The target is an acyl-CoA thioester hydrolase from Halobacteria, possibly a single domain of it; enzymes of this class cut the thioester bond of acyl-CoA molecules.

Target sequence: MAEFTTDVQVRFRDLDAYGHVNNAVYVTYIEQARVEYLKSIIGVGIHDLDIVLASLSVDYRQPVTDTESVEVAIDVPDLGDSSVPMEYEIRADDRVVATAESVQVAYDFETRSSKQLPDEWRETISTYHDL

The binder is a 65-residue miniprotein.

Starting binder: SLYVRSTLDGQEFEIYQDEDGNFRLDNLPENYGLRVTQIAEPDPDDEDFDFYLRIVAVEVIKFDN

Here is the predicted structure of the unmutated complex.
Amino acid sequence: MAEFTTDVQVRFRDLDAYGHVNNAVYVTYIEQARVEYLKSIIGVGIHDLDIVLASLSVDYRQPVTDTESVEVAIDVPDLGDSSVPMEYEIRADDRVVATAESVQVAYDFETRSSKQLPDEWRETISTYHDL
Amino acid sequence: SLYVRSTLDGQEFEIYQDEDGNFRLDNLPENYGLRVTQIAEPDPDDEDFDFYLRIVAVEVIKFDN
Repeated sequence: MAEFTTDVQVRFRDLDAYGHVNNAVYVTYIEQARVEYLKSIIGVGIHDLDIVLASLSVDYRQPVTDTESVEVAIDVPDLGDSSVPMEYEIRADDRVVATAESVQVAYDFETRSSKQLPDEWRETISTYHDL
Repeated sequence: SLYVRSTLDGQEFEIYQDEDGNFRLDNLPENYGLRVTQIAEPDPDDEDFDFYLRIVAVEVIKFDN
């Protein structure tokens, strides 16, 4: 099983007054990983894709400090007609500090409606995750 | 300030939001955490489709080690 992983830099500005990464910044780490995933797996940047984030759920488990190395792992468990569900693990020094789920939807910005996943996206994602 | 109450296993937890927007609980046991769920809302300004995620649930969770 191949998972996609991205290393993320914890910055001083990410920290609250107690030296822990703000909840909102975990969402930023997830977004960074998703952008890298789409670039690497589909081969285009997110600004060139007809895709929207429809939902995000984050399970916050443990705090993160600026002395830790952060990695985000992405798996795609299945594909819908128009949707790409993604599952995330946020790891700090090999500890799972958060998990998340998101749903991205292929979207036609002219008609403002969802559309079927392009066949190329479906093939590339399915090949990577052995779906 | 108190944001919401969440019930897990018959126990009620009070979830607070601080000035930076972080959610926290007093005296949260070690294997408990928070789930924050957001759903995209359509932006009424339609020229540049902006995604605004709206928080629709904040709840206490228990996870296995």

Everything below, shapes and binding outcomes alike, is computed; nothing has been measured at the bench.

The site centers on an exposed target strand, V52 to Y60, where greasy residues (V52, L53, L56, Y60) sit among polar and charged ones (S55, S57, D59). Beside it lie a helix with N23, A24 and V27, a loop with D16 and N22, and an edge with R61, F109 and R112. In the starting model, binder strand 4 runs antiparallel to the target strand, with backbone hydrogen bonds from binder L34, V36, Q38 and A40 to target Y60, V58, L56 and A54. Binder R35 forms a salt bridge with target D59. Binder F51 and L53 cover the greasy end, N22 and F23 meet the target's asparagines, and F63 lies on target R61. This design is the first incumbent.

## Mutant 1: N22Y + V36S

Binder N22 sits on strand 3, hydrogen-bonding to target N22 and N23 and resting against both. Binder V36, on strand 4, pairs with target V58 through the backbone and covers Y60 with its side chain. The replacements are tyrosine at 22 and serine at 36.

When N22Y + V36S is introduced into the incumbent, predicted binding to the target declines. The incumbent stays. Y22 now leans on target N22 and A24 without the hydrogen bonds, and S36 keeps only its backbone pairing. A likely reason is the loss of polar contacts at one position and greasy cover at the other, though the pair cannot be separated.

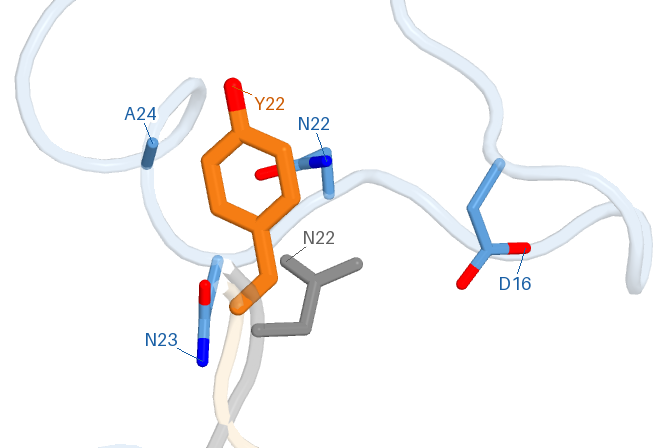
Close-up of N22Y with target residues D16, N22, N23 and A24; the old side chain is gray, the new one orange and the target's residues blue. Dashes in these pictures mark polar contacts in a single prediction; the description keeps to bonds found in a majority of the models.

## Mutant 2: S1G + Q38V

Binder S1 begins strand 1 and has no lasting contact with the target. Binder Q38 is mid-strand 4, joined to target L56 backbone to backbone. The replacements are glycine at 1 and valine at 38.

As for S1G + Q38V, the binder is predicted to end up binding much worse. The incumbent stays. Yet V38 keeps the backbone pairing and adds greasy contact with L56, while binder L25 newly reaches Y60. The contacts do not explain so large a drop.

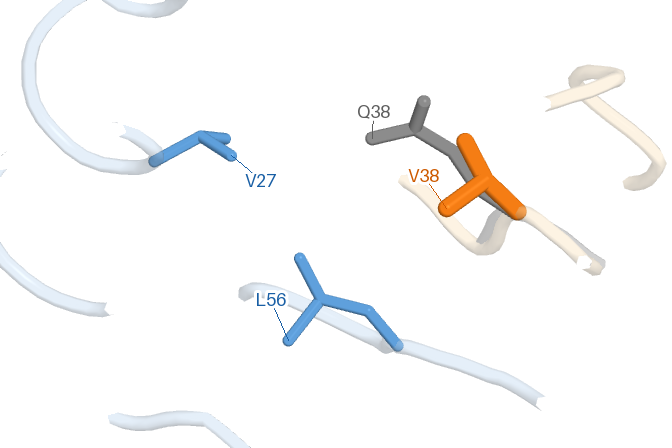
Close-up of Q38V with target residues V27 and L56.

## Mutant 3: F63N

Binder F63 is in the loop near the end of the chain, its ring lying against target R61. Asparagine replaces it.

Following F63N, this binder is expected to bind the target less tightly. The incumbent stays. N63 still touches R61 and its side chain gains a hydrogen bond to that residue's backbone. The new bond perhaps does not repay the loss of a large aromatic surface.

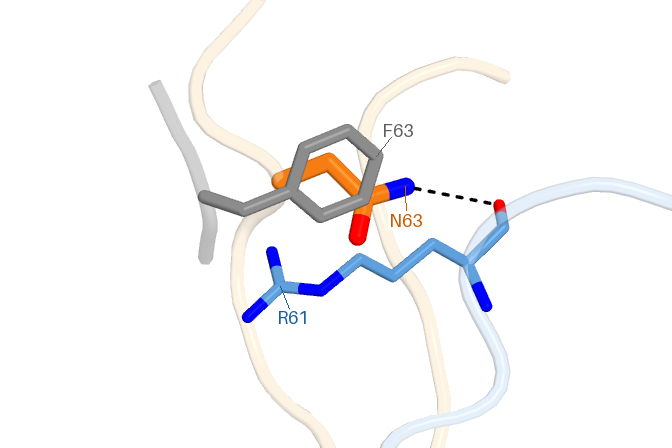
Close-up of F63N with target residue R61.

## Mutant 4: L53K

Binder L53, on strand 5, nestles against target L53 and L56. Lysine replaces it.

L53K likely makes the binder a looser one than the incumbent, by prediction. The incumbent stays. K53 still touches target L53 but no longer L56. The probable reason is simple: a charged side chain is a poor match for a greasy patch.

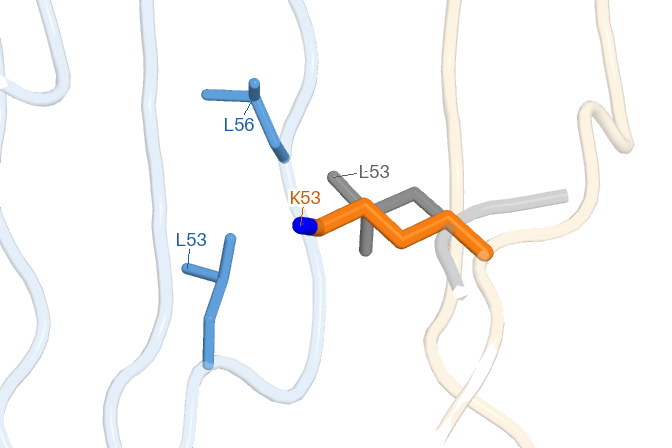
Close-up of L53K with target residues L53 and L56.

## Mutant 5: Q38L + F51V

Binder Q38 pairs with target L56 through the backbone. Binder F51, on strand 5, covers target V52. The replacements are leucine at 38 and valine at 51.

Upon Q38L + F51V, the complex with the target is predicted to form less readily. The incumbent stays. L38 keeps its pairing and adds contact with L56, but V51 has no lasting contact, and binder T37 loses its hydrogen bond and packing with target S57. The smaller side chain at 51 may leave V52 uncovered, although the mutant does not isolate that effect.

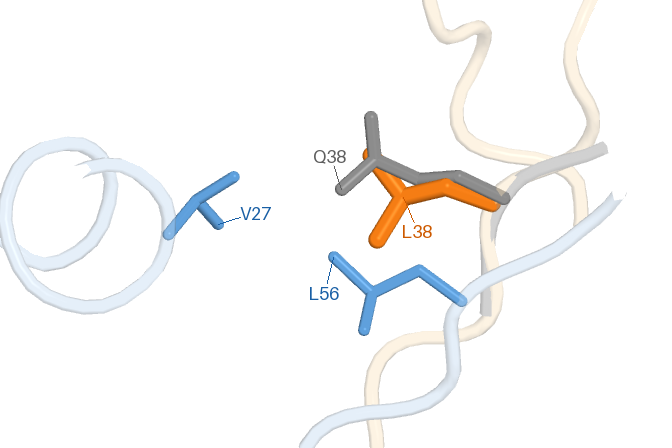
Close-up of Q38L with target residues V27 and L56.

## Mutant 6: F23T + I39H

Binder F23, on strand 3, gives a backbone hydrogen bond to target N23. Binder I39, on strand 4, only grazes target A54 and S55. The replacements are threonine at 23 and histidine at 39.

With F23T + I39H in the incumbent, predicted binding declines. The incumbent stays. T23 still hydrogen-bonds to N23, H39 settles against S55, and binder L25 reaches Y60 and Q62, while binder N22 gives up its packing on N23. Gains outnumber losses here, so the contacts leave the result unexplained.

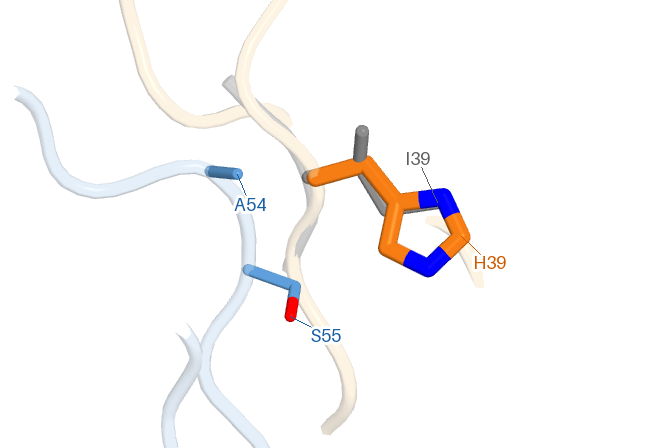
Close-up of I39H with target residues A54 and S55.

## Mutant 7: L34M

Binder L34 opens the strand 4 pairing, bonded backbone to backbone with target Y60. Methionine replaces it.

As for L34M, the binder is predicted to bind about as well as before. The incumbent stays. M34 keeps the pairing and adds side-chain contact with Y60, and binder L25 now touches Y60 and Q62. One flexible greasy side chain has replaced another of similar size, which may be why little changes.

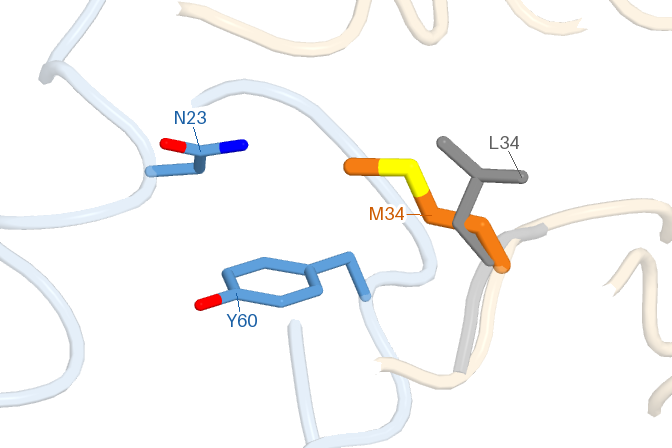
Close-up of L34M with target residues N23 and Y60.

## Mutant 8: F63Y

The incumbent still carries F63, whose ring lies on target R61. Tyrosine replaces it, which keeps the ring and adds a hydroxyl.

Following F63Y, this binder is expected to bind the target more tightly. The mutant becomes the incumbent. Y63 stays against R61 and its side chain also hydrogen-bonds to the R61 backbone. The likely gain is a polar contact won without giving up the aromatic one.

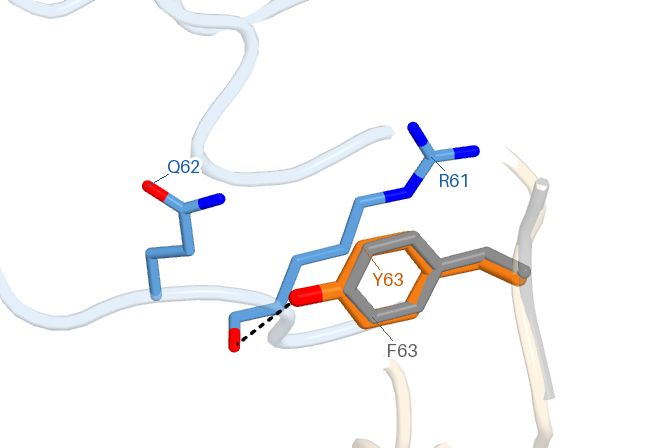
Close-up of F63Y with target residues R61 and Q62.

## Mutant 9: Q38L + L53M

Binder Q38 again offers its backbone to target L56, and binder L53 sits against target L53 and L56. The replacements are leucine at 38 and methionine at 53.

Q38L + L53M likely makes the binder looser than the incumbent, by prediction. The incumbent stays. L38 gains contact with L56, while M53 touches target L53 and S55 but drops L56. Elsewhere, binder N22 gains a hydrogen bond to D16 and L25 meets Y60. Methionine may fill the leucine's place less well, but the pair leaves that open.

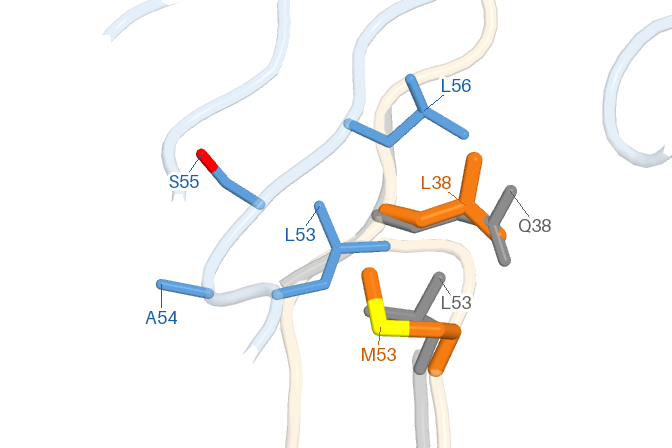
Close-up of Q38L and L53M with target residues L53, A54, S55 and L56.

## Mutant 10: L34I + P44W

Binder L34 pairs with target Y60 through its backbone. Binder P44, in a loop, has no lasting target contact. The replacements are isoleucine at 34 and tryptophan at 44.

Upon L34I + P44W, the complex is predicted to form more readily. The mutant becomes the incumbent. I34 keeps the same pairing, and W44 comes just within reach of target R112. A large aromatic ring near an arginine is a plausible source of the gain, but the two replacements are not tested apart.

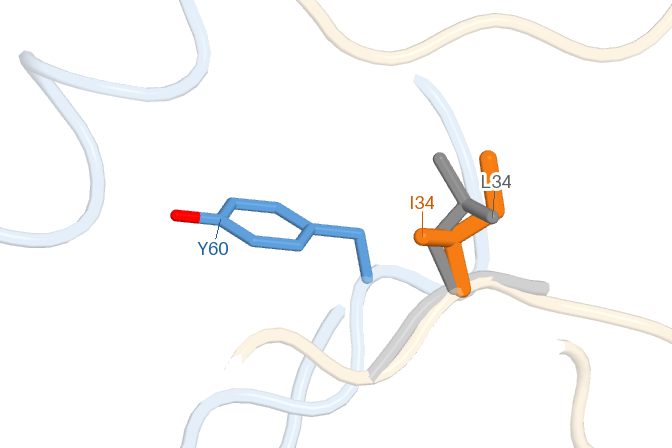
Close-up of L34I with target residue Y60.

## Mutant 11: Y63H

In the present incumbent, binder Y63 rests against target R61. Histidine replaces it.

When Y63H is introduced, predicted binding declines. The incumbent stays. H63 also rests against R61, so the listed contact is unchanged. Histidine's smaller ring, without the tyrosine hydroxyl, may simply offer R61 less.

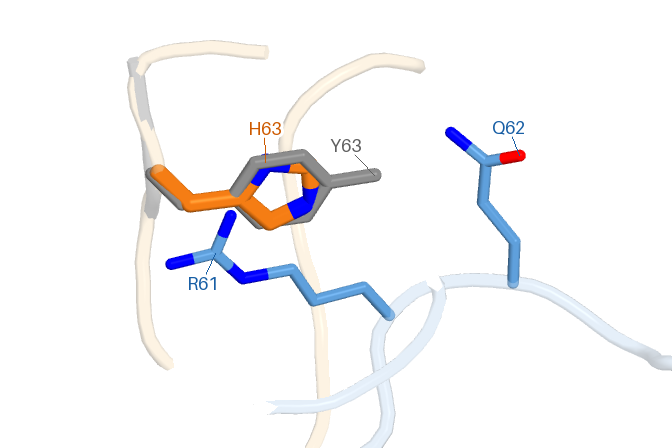
Close-up of Y63H with target residues R61 and Q62.

## Mutant 12: G33F + Q38I

Binder G33, at the start of strand 4, comes only lightly near target Y60. Binder Q38 holds its backbone pairing with L56. The replacements are phenylalanine at 33 and isoleucine at 38.

As for G33F + Q38I, the binder is predicted to bind far worse. The incumbent stays. The model no longer places the binder reliably, so there are no new contacts to read, and nothing shows which replacement does the harm.

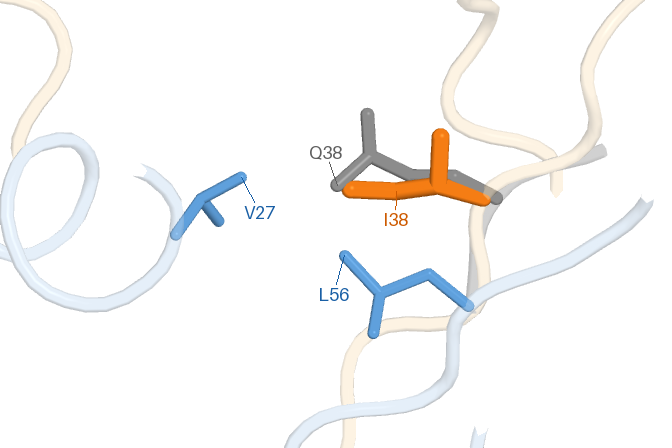
Close-up of Q38I with target residues V27 and L56.

## Mutant 13: R35K + Y63L

Binder R35, on strand 4, lies along target D59 and forms a salt bridge with it. Binder Y63 covers R61. The replacements are lysine at 35 and leucine at 63.

Following R35K + Y63L, this binder is expected to bind the target much less tightly. The incumbent stays. K35 still touches D59 but the salt bridge is gone, and L63 still touches R61 without an aromatic ring. Losing both features together may account for the size of the drop; their shares are unknown.

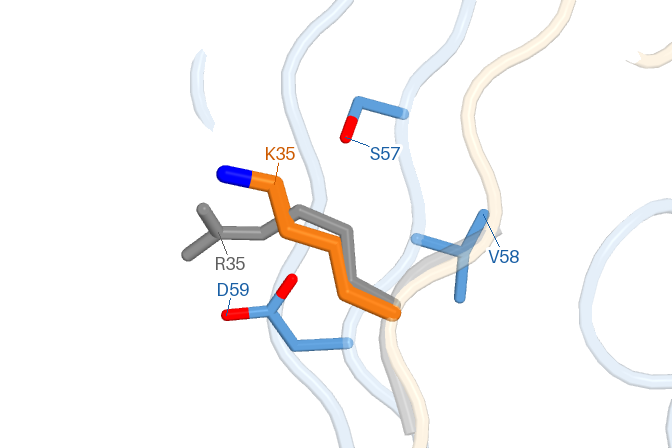
Close-up of R35K with target residues S57, V58 and D59.

## Mutant 14: R35Q

Binder R35 keeps its salt bridge to target D59 in the incumbent. Glutamine replaces it, this time alone.

R35Q likely makes the binder a looser one than the incumbent, by prediction. The incumbent stays. Q35 hydrogen-bonds to D59 and still rests on it. What is missing is the positive charge, which probably matters opposite an aspartate.

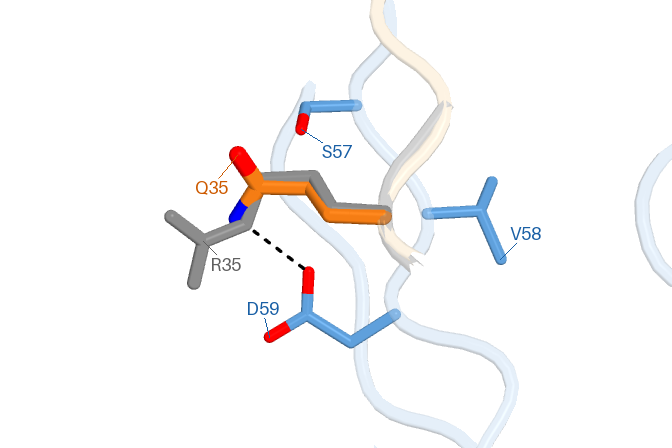
Close-up of R35Q with target residues S57, V58 and D59.

## Mutant 15: G33D + D64E

Binder G33 passes close to target Y60, and binder D64, in the final loop, skims R61. The replacements are aspartate at 33 and glutamate at 64.

Upon G33D + D64E, the complex is predicted to form far less readily. The incumbent stays. Again the model gives no dependable placement and hence no contacts to compare. D64E keeps the charge and G33D adds one, but the cause remains open.

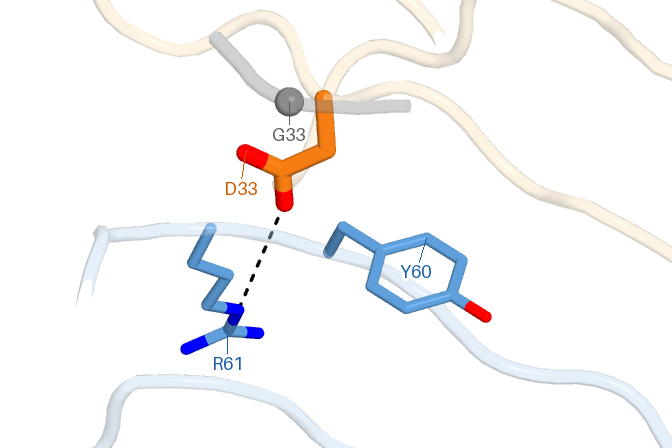
Close-up of G33D with target residues Y60 and R61.

## Mutant 16: D20N + R35L

Binder D20, in a loop, lies at the fringe of target D16, A17 and N22. Binder R35 is salt-bridged to D59. The replacements are asparagine at 20 and leucine at 35.

With D20N + R35L in place, predicted binding declines. The incumbent stays. N20 remains at the fringe of D16 and N22, L35 rests on S57 and D59, and binder T37 loses its hydrogen bond to S57. A greasy side chain cannot answer the charge of D59, which is a likely part of the loss.

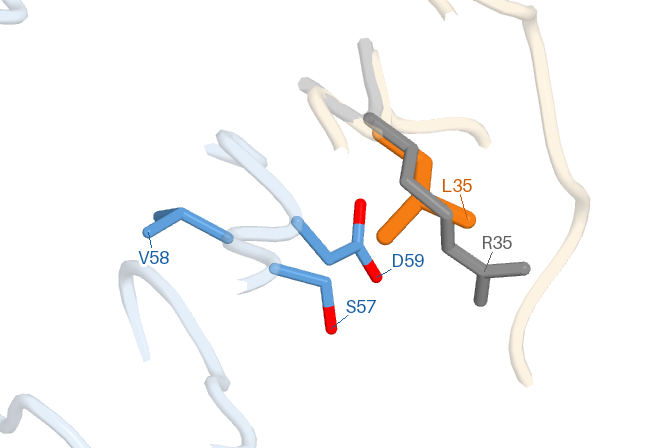
Close-up of R35L with target residues S57, V58 and D59.

## Mutant 17: L25V + Q38M

Binder L25, in a loop, has no lasting target contact in the incumbent. Binder Q38 pairs with target L56 by backbone alone. The replacements are valine at 25 and methionine at 38.

As for L25V + Q38M, the binder is predicted to end up binding better. The mutant becomes the incumbent. V25 still makes no lasting contact, while M38 keeps the pairing and lays its side chain on L56. That greasy contact may help, but it cannot be the whole story, since other side chains at 38 make it too.

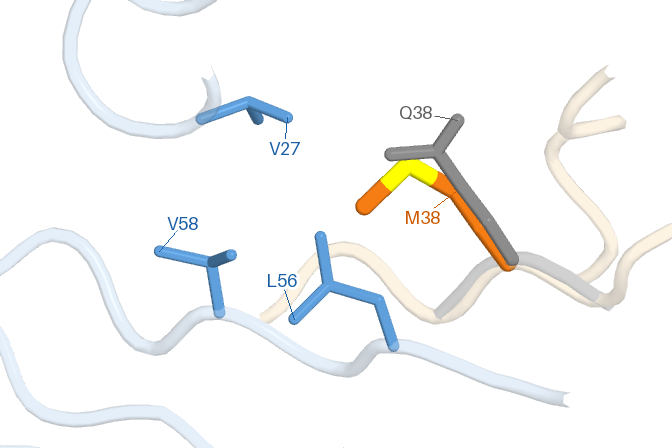
Close-up of Q38M with target residues V27, L56 and V58.

## Mutant 18: I34F + M38Y

Binder I34 pairs with target Y60 through the backbone. Binder M38 pairs with L56 and covers it. The replacements are phenylalanine at 34 and tyrosine at 38.

Following I34F + M38Y, this binder is expected to bind the target less tightly. The incumbent stays. F34 adds contact with Y60, and Y38 touches V27 and L56 and hydrogen-bonds to Y60. Around them, binder N22 trades its hydrogen bond to target N22 and its packing on N23 for packing on N22. The count of contacts does not explain the decline; two bulkier rings may disturb the neighboring fit.

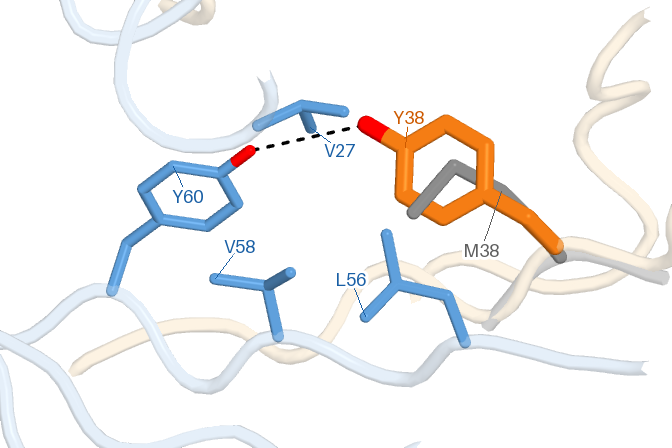
Close-up of M38Y with target residues V27, L56, V58 and Y60.

## The final design

The best design is the incumbent from mutant 17, carrying L25V, L34I, Q38M, P44W and F63Y. It is predicted to bind far better than the starting binder.

Final binder: SLYVRSTLDGQEFEIYQDEDGNFRVDNLPENYGIRVTMIAEPDWDDEDFDFYLRIVAVEVIKYDN

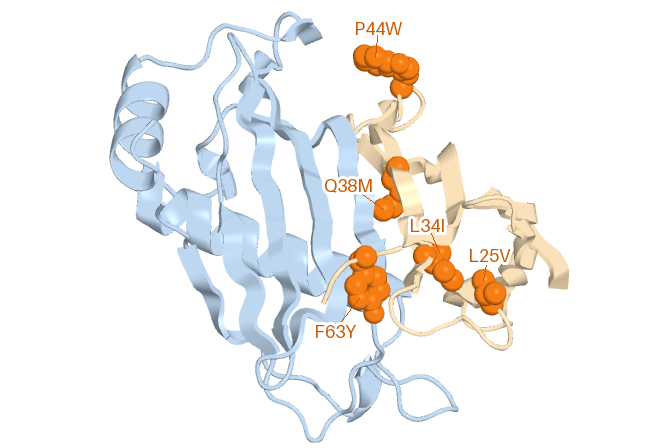
The whole final complex, with the target pale blue, the binder pale orange, and the side chains that differ from the start shown as orange spheres.

## What this target wants from a binder

The predictions favor a binder strand that pairs along target A54 to Y60, with side chains matched to each neighbor. Position 35 has the clearest demand: arginine opposite D59. Glutamine alone does worse, and lysine and leucine do worse in pairs, so both the charge and the salt bridge appear worth keeping.

Position 63 favors tyrosine against R61. Phenylalanine, asparagine and histidine all fall short of it, as does leucine in a pair. Position 53 favors leucine in the greasy patch of L53 and L56; lysine alone is worse, and methionine is worse in company. A large ring at 51, over V52, looks worth keeping, on the weaker evidence of one paired mutant.

Position 38 is subtler. Methionine is in an improved pair, whereas valine, leucine, isoleucine and tyrosine are all in worse ones. Touching L56 is therefore not enough, and every one of these results is shared with another replacement. Position 34 accepts methionine without change and isoleucine within an improved pair, while phenylalanine appears in a worse one. Tryptophan at 44, near R112, is promising but likewise unproven alone.

The predictions advise against charge in the greasy patch, loss of the positive charge facing D59, and, more tentatively, any side chain at G33, since both mutants that add one fall far behind. Binder D18 and D20 also sit near target D16, where like charges should repel; D20N appears only beside R35L, so relief there remains an open question. Above all, a new contact is no guarantee: several mutants gain contacts and are still predicted to bind worse.